# Mutational analysis of a minibinder against a FeoA family protein

The binder covered a surface of a FeoA family protein from Eubacteriales where helices lie beside β-strands, presenting a mixture of hydrophobic, polar and charged side chains. The binder itself had 88 residues and faced this surface with an N-terminal loop and two helices. All structures and outcomes described here were predicted computationally, and none was measured.

Target sequence: MVGTLVSGMMNEACKFEGTSDCSIKNLSEAEVDVEYTIKAIETDDEEMKSFLFTLGCYEGEKVTVISVLAENYVISVKDARYSIDLELAQAISV

Starting binder sequence: QNNPIYLSEKMLKRQKKKLEEFWEYIKEYAEKDLEIVEKAKEILEAMLSILERARKQKSSEMIEEIISMLKDMLTFLDISEKKLKKKQ

This is the structural model for those sequences.
């Protein structure tokens, strides 16, 4: 099975290759303990966007996923730790 | 970190539902696995921190309810941790 994005167009087999490719779409795909730079907050839910802004999650800011369990993510932003769920993590484009 | 945290009633209801779903999934495993206990405590403590900052901004009945739930869950995890460490 090919593990590259170009030759592996599907993940329907649930064989998601834990790729070493640093190109990810959003924070839910992040590698633990790897620092990313936020490109945008991409959600149509203005209250979710406002909440993420109050945590310091906005364009240009650095964010690191510290721990993940059962679709909950502990993130570090501006030297503070917060817990966010999968939907919120998916809204953080990196 | 000194910025106020705003949590609307809609977001509070959402957070409560997500917390209940998380707990329903992990509580059985937390009685059997110390790593799960440690990760769950980290998640709940980070969540409690958000709620405590929101309470300082503007307290509400729902914020107090969620904080109480978090504290009960953390107590459960403390008990589980002690039981699991005794087996080691």
């Amino acid at each position: 099975m090919v593990g590259t994005l170009v030759s592996g167009m599907m993940n329907e087999a649930c064989k998601f290759e834990g790729t070493s490719d640093c190109s990810i779409k959003n924070l839910s795909e992040a590698e633990v303990d790897v620092e990313y730079t936020i490109k945008a907050i991409e959600t149509d839910d203005e209250e979710m966007k406002s909440f993420l802004f109050t945590l310091g999650c906005y364009e240009g800011e650095k964010v690191t996923v510290i721990s993940v369990l059962a679709e909950n993510y502990v993130i570090s932003v501006k030297d503070a730790r917060y817990s966010i769920d999968l939907e919120l993590a998916q809204a953080i484009s990196v | 970190q000194n910025n106020p945290i705003y949590l609307s009633e809609k977001m509070l209801k959402r957070q409560k539902k997500k917390l209940e779903e998380f707990w329903e999934y992990i509580k059985e495993y937390a009685e059997k696995d110390l790593e799960i206990v440690e990760k769950a405590k980290e998640i709940l403590e980070a969540m409690l921190s958000i709620l405590e900052r929101a309470r300082k901004q503007k307290s509400s009945e729902m914020i107090e309810e969620i904080i109480s739930m978090l504290k009960d869950m953390l107590t459960f995890l403390d008990i589980s941790e002690k039981k699991l460490k005794k087996k080691q």

Each design was made from, and compared with, the working design, meaning the best obtained up to that point. Residues belong to the binder unless assigned to the target.

1. K18T+A40I altered K18 in helix 1, which lay against target D85, and A40 in helix 2, which grazed target L69. Carrying these mutations, the binder was predicted to bind far worse than the starting design. It could not be placed reliably on the target, which left the cause unresolved.

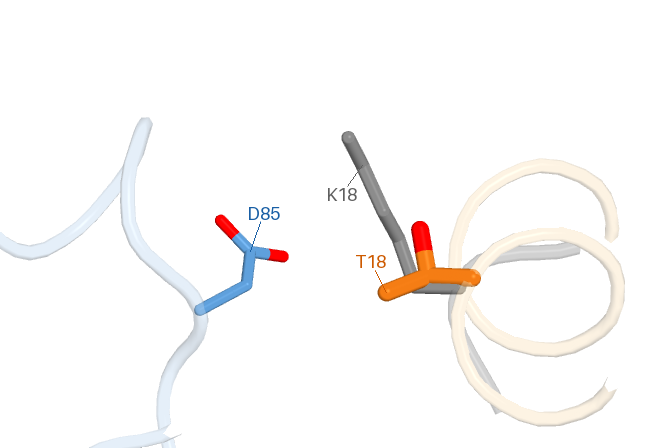
K18T on the earlier pose near target D85, with the old side chain gray, the new one orange and the target blue. Each close-up shows one of several predicted models, with close polar atoms joined by dashes; the discussion ignores those that don't recur across predictions.

2. R14E+E42Y replaced R14 in helix 1, which formed salt bridges with target D85 and E87, and E42 in helix 2, which brushed target S67, V74 and R81. The pair was flagged for a possible large loss of predicted affinity. No dependable pose emerged, plausibly because the acidic patch repelled E14.

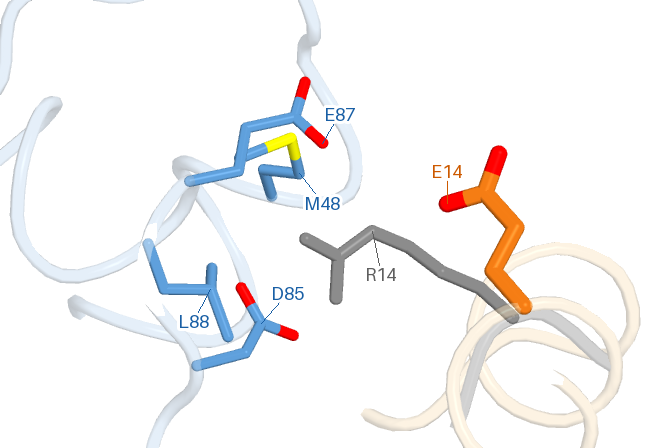
R14E on the earlier pose, with target M48, D85, E87 and L88.

3. F22L+Y25L exchanged two aromatic residues of helix 1: F22 rested on target L69, A70 and N72, and Y25 on target A70. For this variant, the computed strength of binding shrank. Both leucines scarcely reached those partners, and I26 lost target L69, suggesting that the rings spanned a gap too wide for leucine.

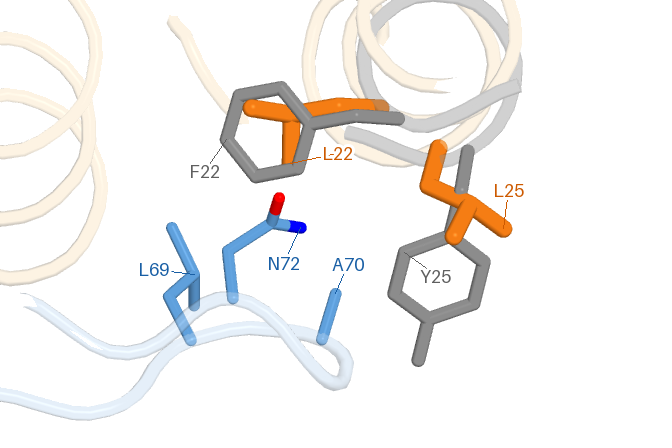
F22L+Y25L beside target L69, A70 and N72.

4. I26M+A40E changed I26 in helix 1, which leaned on target L69, and A40, which only grazed it. Given these mutations, binding was expected to be essentially unaltered, and they were not retained. M26 made no lasting contact and E40 remained marginal. Y25 gained target L69, perhaps offsetting contacts lost by I26, F22 and K39.

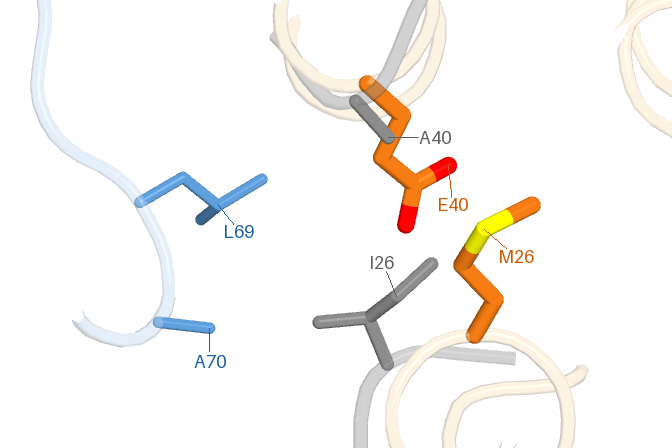
I26M+A40E beside target L69 and A70.

5. K10Y+R53H replaced K10 in helix 1, salt-bridged to target D45, and R53 in helix 2, hydrogen-bonded to target Y82. In short, this variant was predicted to bind far worse. The binder adopted a different pose, with Y10 against target E47, F51 and L88 and H53 disengaged. The original polar contacts may have helped to fix its orientation.

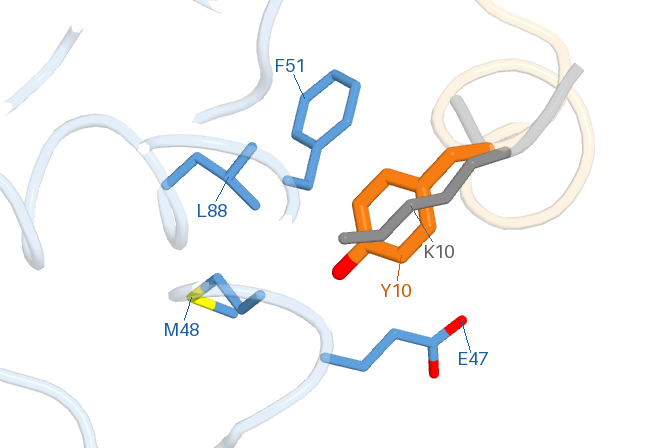
K10Y with target E47, M48, F51 and L88, the earlier binder superposed on the new pose.

6. I36L+K39W altered two residues of helix 2 facing target L69, which I36 touched lightly and K39 more fully. With this pair, the modelled binder bound far worse than the working design. Both new side chains lay against target L69, so the contacts did not explain the loss.

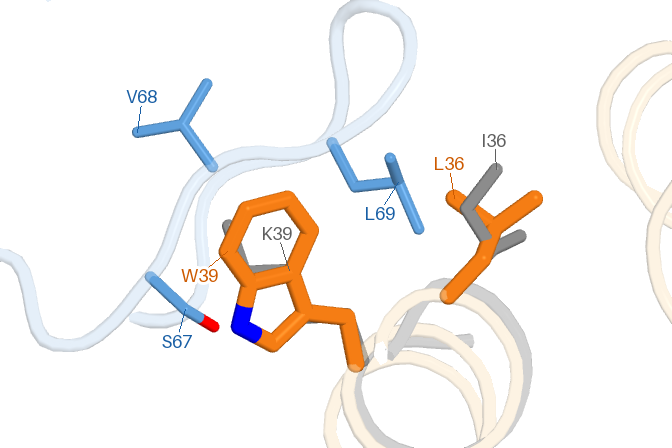
I36L+K39W beside target S67, V68 and L69.

7. I43T+Q57M, in helix 2, replaced I43, which sat on target L69, N72 and V74, and Q57, which had no stable partner. The prediction flagged a possible gain in affinity, and this became the working design. T43 kept only target N72, and M57 stayed off the interface, but I5 gained target Y82 and R14 gained target M48. A smaller residue at 43 may have let the binder settle differently, although neither mutation was tested alone.

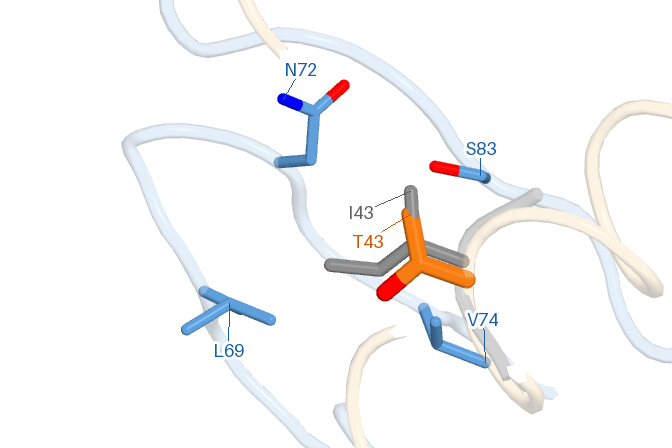
I43T among target L69, N72, V74 and S83.

8. I26V+A46Q changed I26, in contact with target L69, and A46 in helix 2, set against target V74, Y82 and S83. The predicted strength of binding persisted, and the working design stood. V26 only skimmed target L69, while Q46 lay along target R81, Y82 and S83. The flexible glutamine apparently found room, amid small shifts in contacts elsewhere.

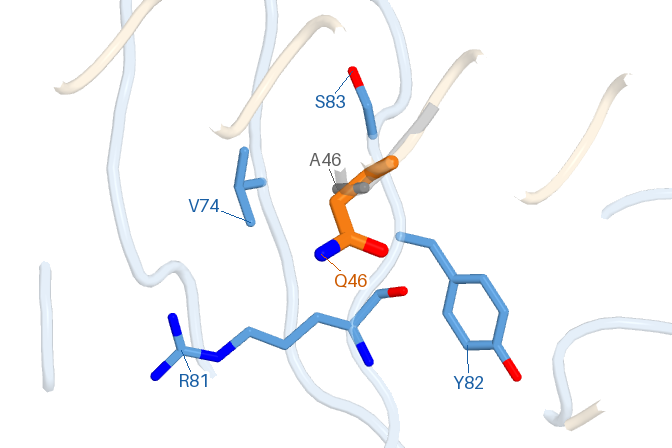
A46Q beside target V74, R81, Y82 and S83.

9. R14E+K18E+I26V+A46P altered R14 and K18, both at target D85, along with I26 at target L69 and A46 at target V74, Y82 and S83. Given this set, greatly diminished binding was expected. No reliable complex was obtained. Repulsion from the acidic patch and distortion of helix 2 by proline were both plausible causes.

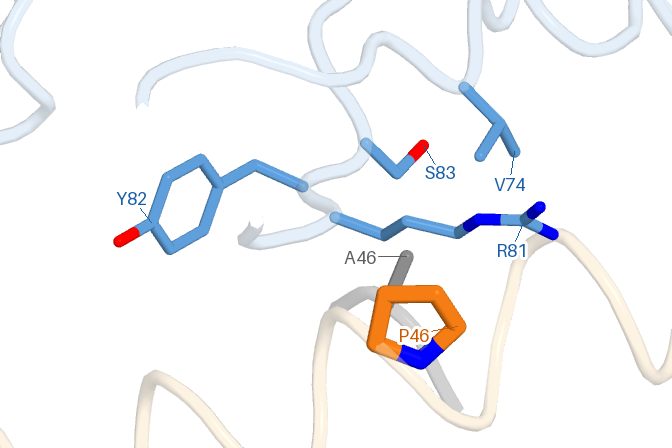
A46P on the earlier pose, with target V74, R81, Y82 and S83.

10. Y6L+K10R+R14Y+K18Y replaced loop residue Y6, which brushed target F51 and T54, and the basic residues facing target D45, D85 and E87. Overall, the variant was computed to bind far worse. L6 made no stable contact, R10 paired with target D45 and E47, and hydrogen bonds joined Y14 to target D85 and Y18 to target N72 and the I84 backbone. These additions may not have made up for the lost R14 salt bridges.

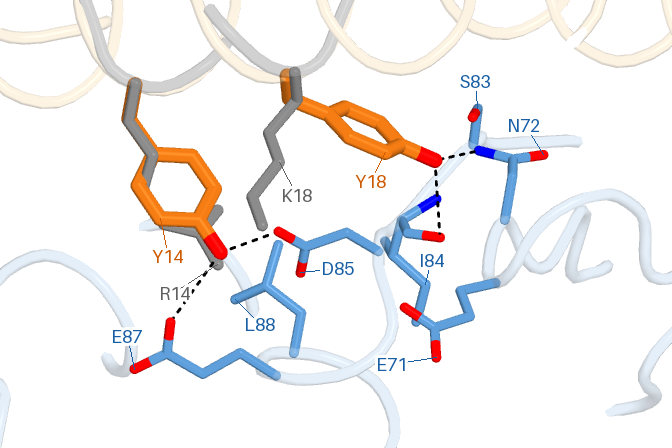
R14Y+K18Y near target N72, I84, D85 and E87.

11. E42L+T43V changed E42, by now hydrogen-bonded to target S67 and salt-bridged to target R81, and T43, which touched target N72. Carrying both, the binder was predicted to bind like the working design, which was kept. L42 made only glancing contacts, while V43 met target N72 and V74. The polar bonds of E42 thus seemed dispensable or readily offset.

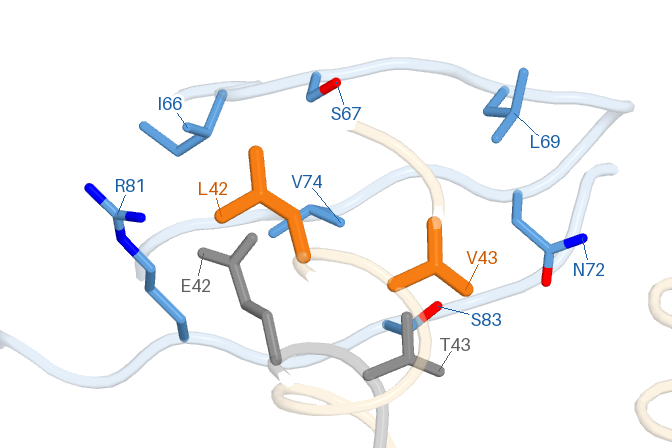
E42L+T43V near target S67, N72, V74 and R81.

12. Q15D+S49D altered Q15 in helix 1, at the edge of target D85, and S49 in helix 2, just within reach of target R81 and Y82. The calculation flagged a possible large loss of affinity. No trustworthy pose was found, perhaps because D15 brought negative charge close to target D85.

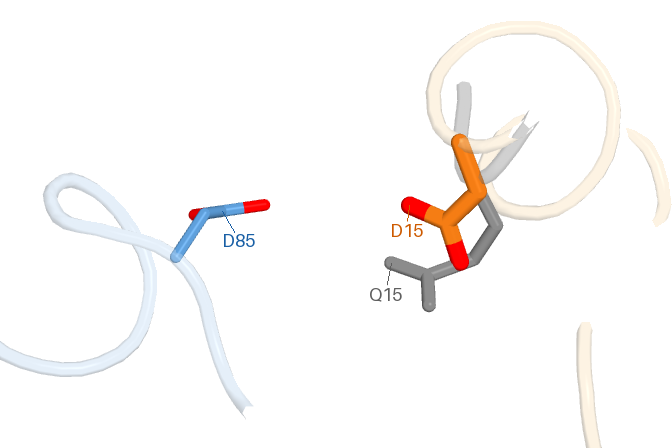
Q15D on the earlier pose, with target D85.

13. K18T+E42L+S49N+R53K replaced K18 at target D85, E42 at target S67, V74 and R81, the peripheral S49, and R53, hydrogen-bonded to target Y82. For this variant, the predicted strength of binding grew, and it became the working design. N49 hydrogen-bonded to the backbone of target R81 and rested on target Y82, to which K53 preserved the hydrogen bond. T18 and L42 made only slight contact. The longer reach of asparagine at 49 was a plausible contributor, but was not isolated.

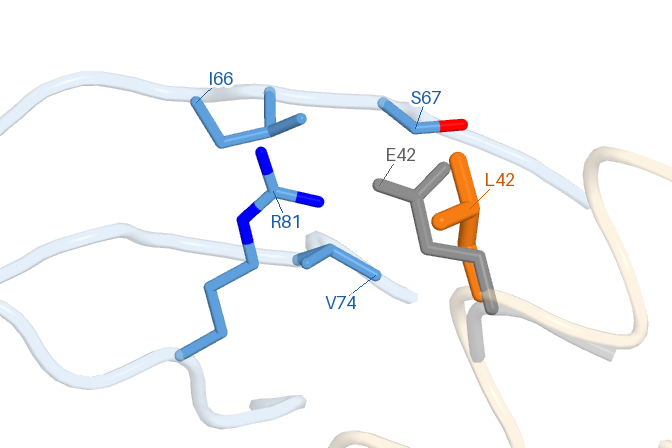
E42L beside target I66, S67, V74 and R81.

14. K10L+R14K+F22I+K53Y changed K10 and R14, paired with target D45 and with target D85 and E87 respectively, F22 on target L69, A70 and N72, and K53 at target Y82. Given these mutations, diminished binding was expected. K14 kept its salt bridges, but L10 could form none, I22 retained only target N72, and Y53 lost the hydrogen bond. Any of these losses could have contributed.

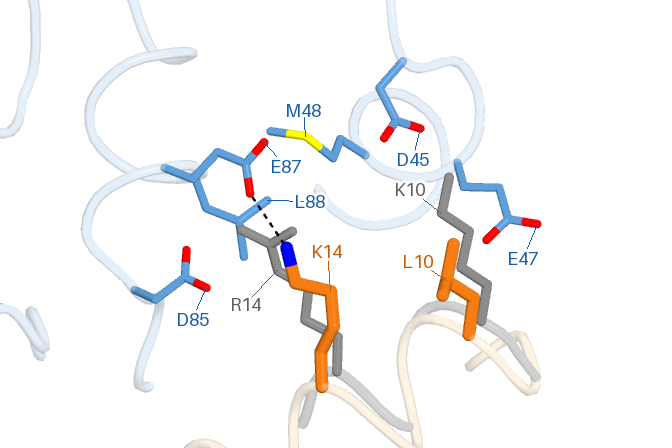
K10L+R14K near target D45, E47, D85 and E87.

15. K10R+M11Y+A46W+N49W enlarged K10 at target D45, M11 in helix 1 among target E47, M48, F51 and L88, and A46 and N49 beside target Y82. On balance, the variant was predicted to bind far worse. R10 bridged to target D45 and E47, but Y11 kept only target F51, W49 lost the backbone hydrogen bond, and I5 left target F51, L55 and Y82. Both tryptophans lay on target Y82 and may have crowded out the binder's loop.

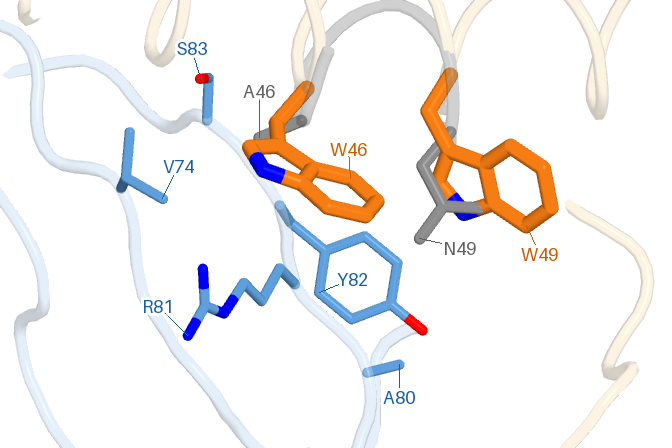
A46W+N49W beside target V74, R81, Y82 and S83.

16. A40E+A46I replaced A40, at the fringe of target L69, and A46, close against target V74, Y82 and S83. Bearing this pair, the modelled binder bound far worse than the working design and had no well-defined pose. Since A40E had been tolerated in design 4, albeit in another background, a poor fit of the β-branched isoleucine seemed the likelier cause.

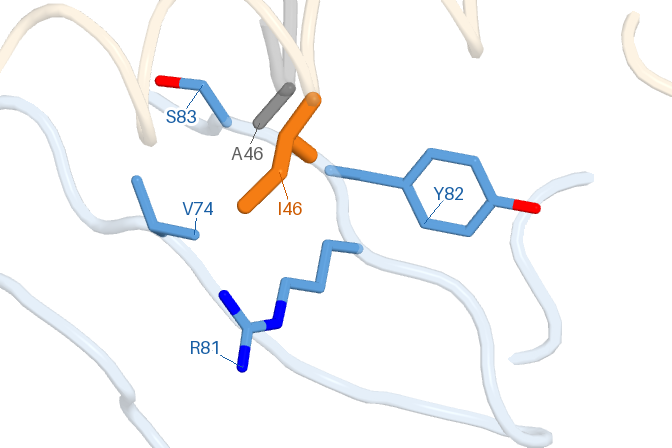
A46I on the earlier pose, with target V74, R81, Y82 and S83.

17. P4Y+T43H+I50T+K53M altered loop residue P4, which grazed target T54, and three residues of helix 2: T43 on target N72, I50 on target F51 and Y82, and K53 bonded to target Y82. A possible loss of predicted affinity was flagged. Y4 stayed marginal, H43 hydrogen-bonded to target S67 and N72, and T50 bonded to the backbone of target S83. However, target Y82 lost its packing with positions 49 and 50 and its hydrogen bond from 53, which may have outweighed those gains.

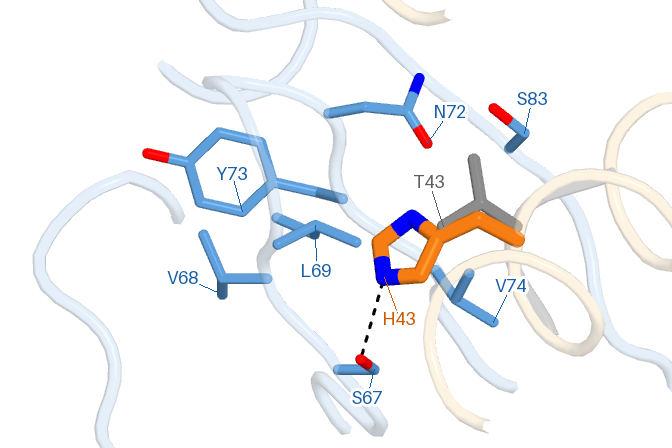
T43H among target S67, L69, N72 and V74.

18. K10H+M11R+A46I+K53A replaced K10 at target D45, M11 among target E47, M48, F51 and L88, and A46 and K53 at target Y82. Here the computed strength of binding shrank sharply. H10 lost the salt bridge, A53 disengaged, and R11 paired with target E47 but left target M48 and L88. I46 met target V74, R81 and Y82, while N49 lost its backbone hydrogen bond. Several disruptions probably acted together.

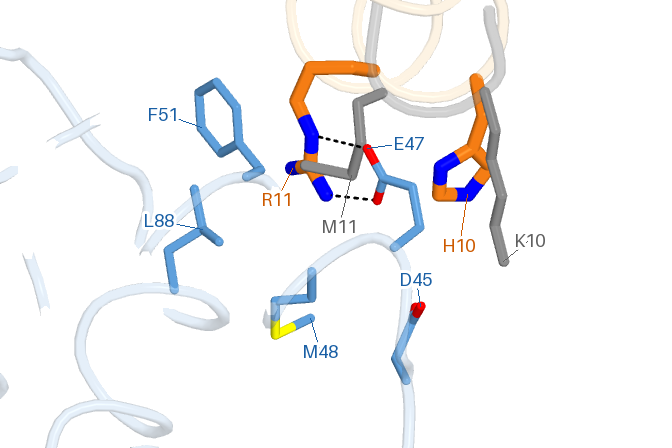
K10H+M11R near target D45, E47, M48, F51 and L88.

19. F22H+M47W changed F22, on target L69, A70 and N72, and M47 in helix 2, which brushed target N72 and S83. Given this pair, binding was expected to weaken. W47 engaged both of its neighbours more fully, but H22 kept only target N72. The smaller, more polar ring probably suited target L69 and A70 less well.

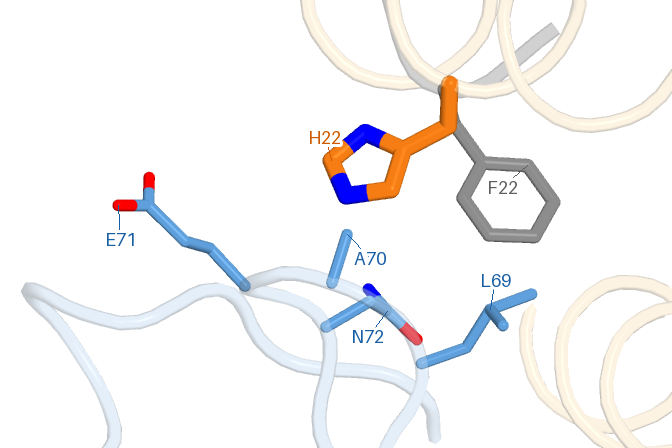
F22H beside target L69, A70, E71 and N72.

Design 13 was the best overall. It carried K18T+E42L+I43T+S49N+R53K+Q57M, had a confidently modelled interface, and was predicted to bind better than the starting design.

Final binder sequence: QNNPIYLSEKMLKRQKKTLEEFWEYIKEYAEKDLEIVEKAKLTLEAMLNILEKARKMKSSEMIEEIISMLKDMLTFLDISEKKLKKKQ

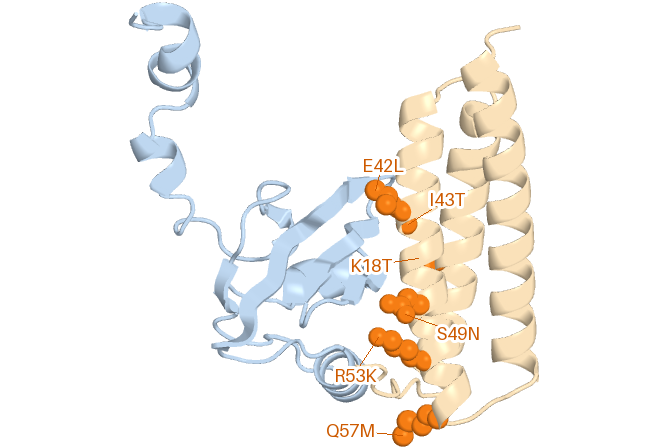
The final complex, with the target pale blue, the binder pale orange and side chains differing from the start as orange spheres.

Because mutations were always combined, the preferences at single positions remain inferences. The predictions favored basic residues at 10 and 14, opposite target D45, D85 and E87, and hydrophobic I5, L7, M11 and I50 around target F51. They also favored aromatic F22 and Y25 over the patch formed by target L69 and A70. Along the target's strands, they favored a compact threonine or valine at 43, alanine or flexible glutamine at 46, and hydrogen-bond donors at 49 and 53 for the target's R81 backbone and Y82. They disfavored designs with acidic residues at 14, 15 or 18, tyrosine or arginine at 11, smaller side chains at 22, or proline, isoleucine or tryptophan at 46.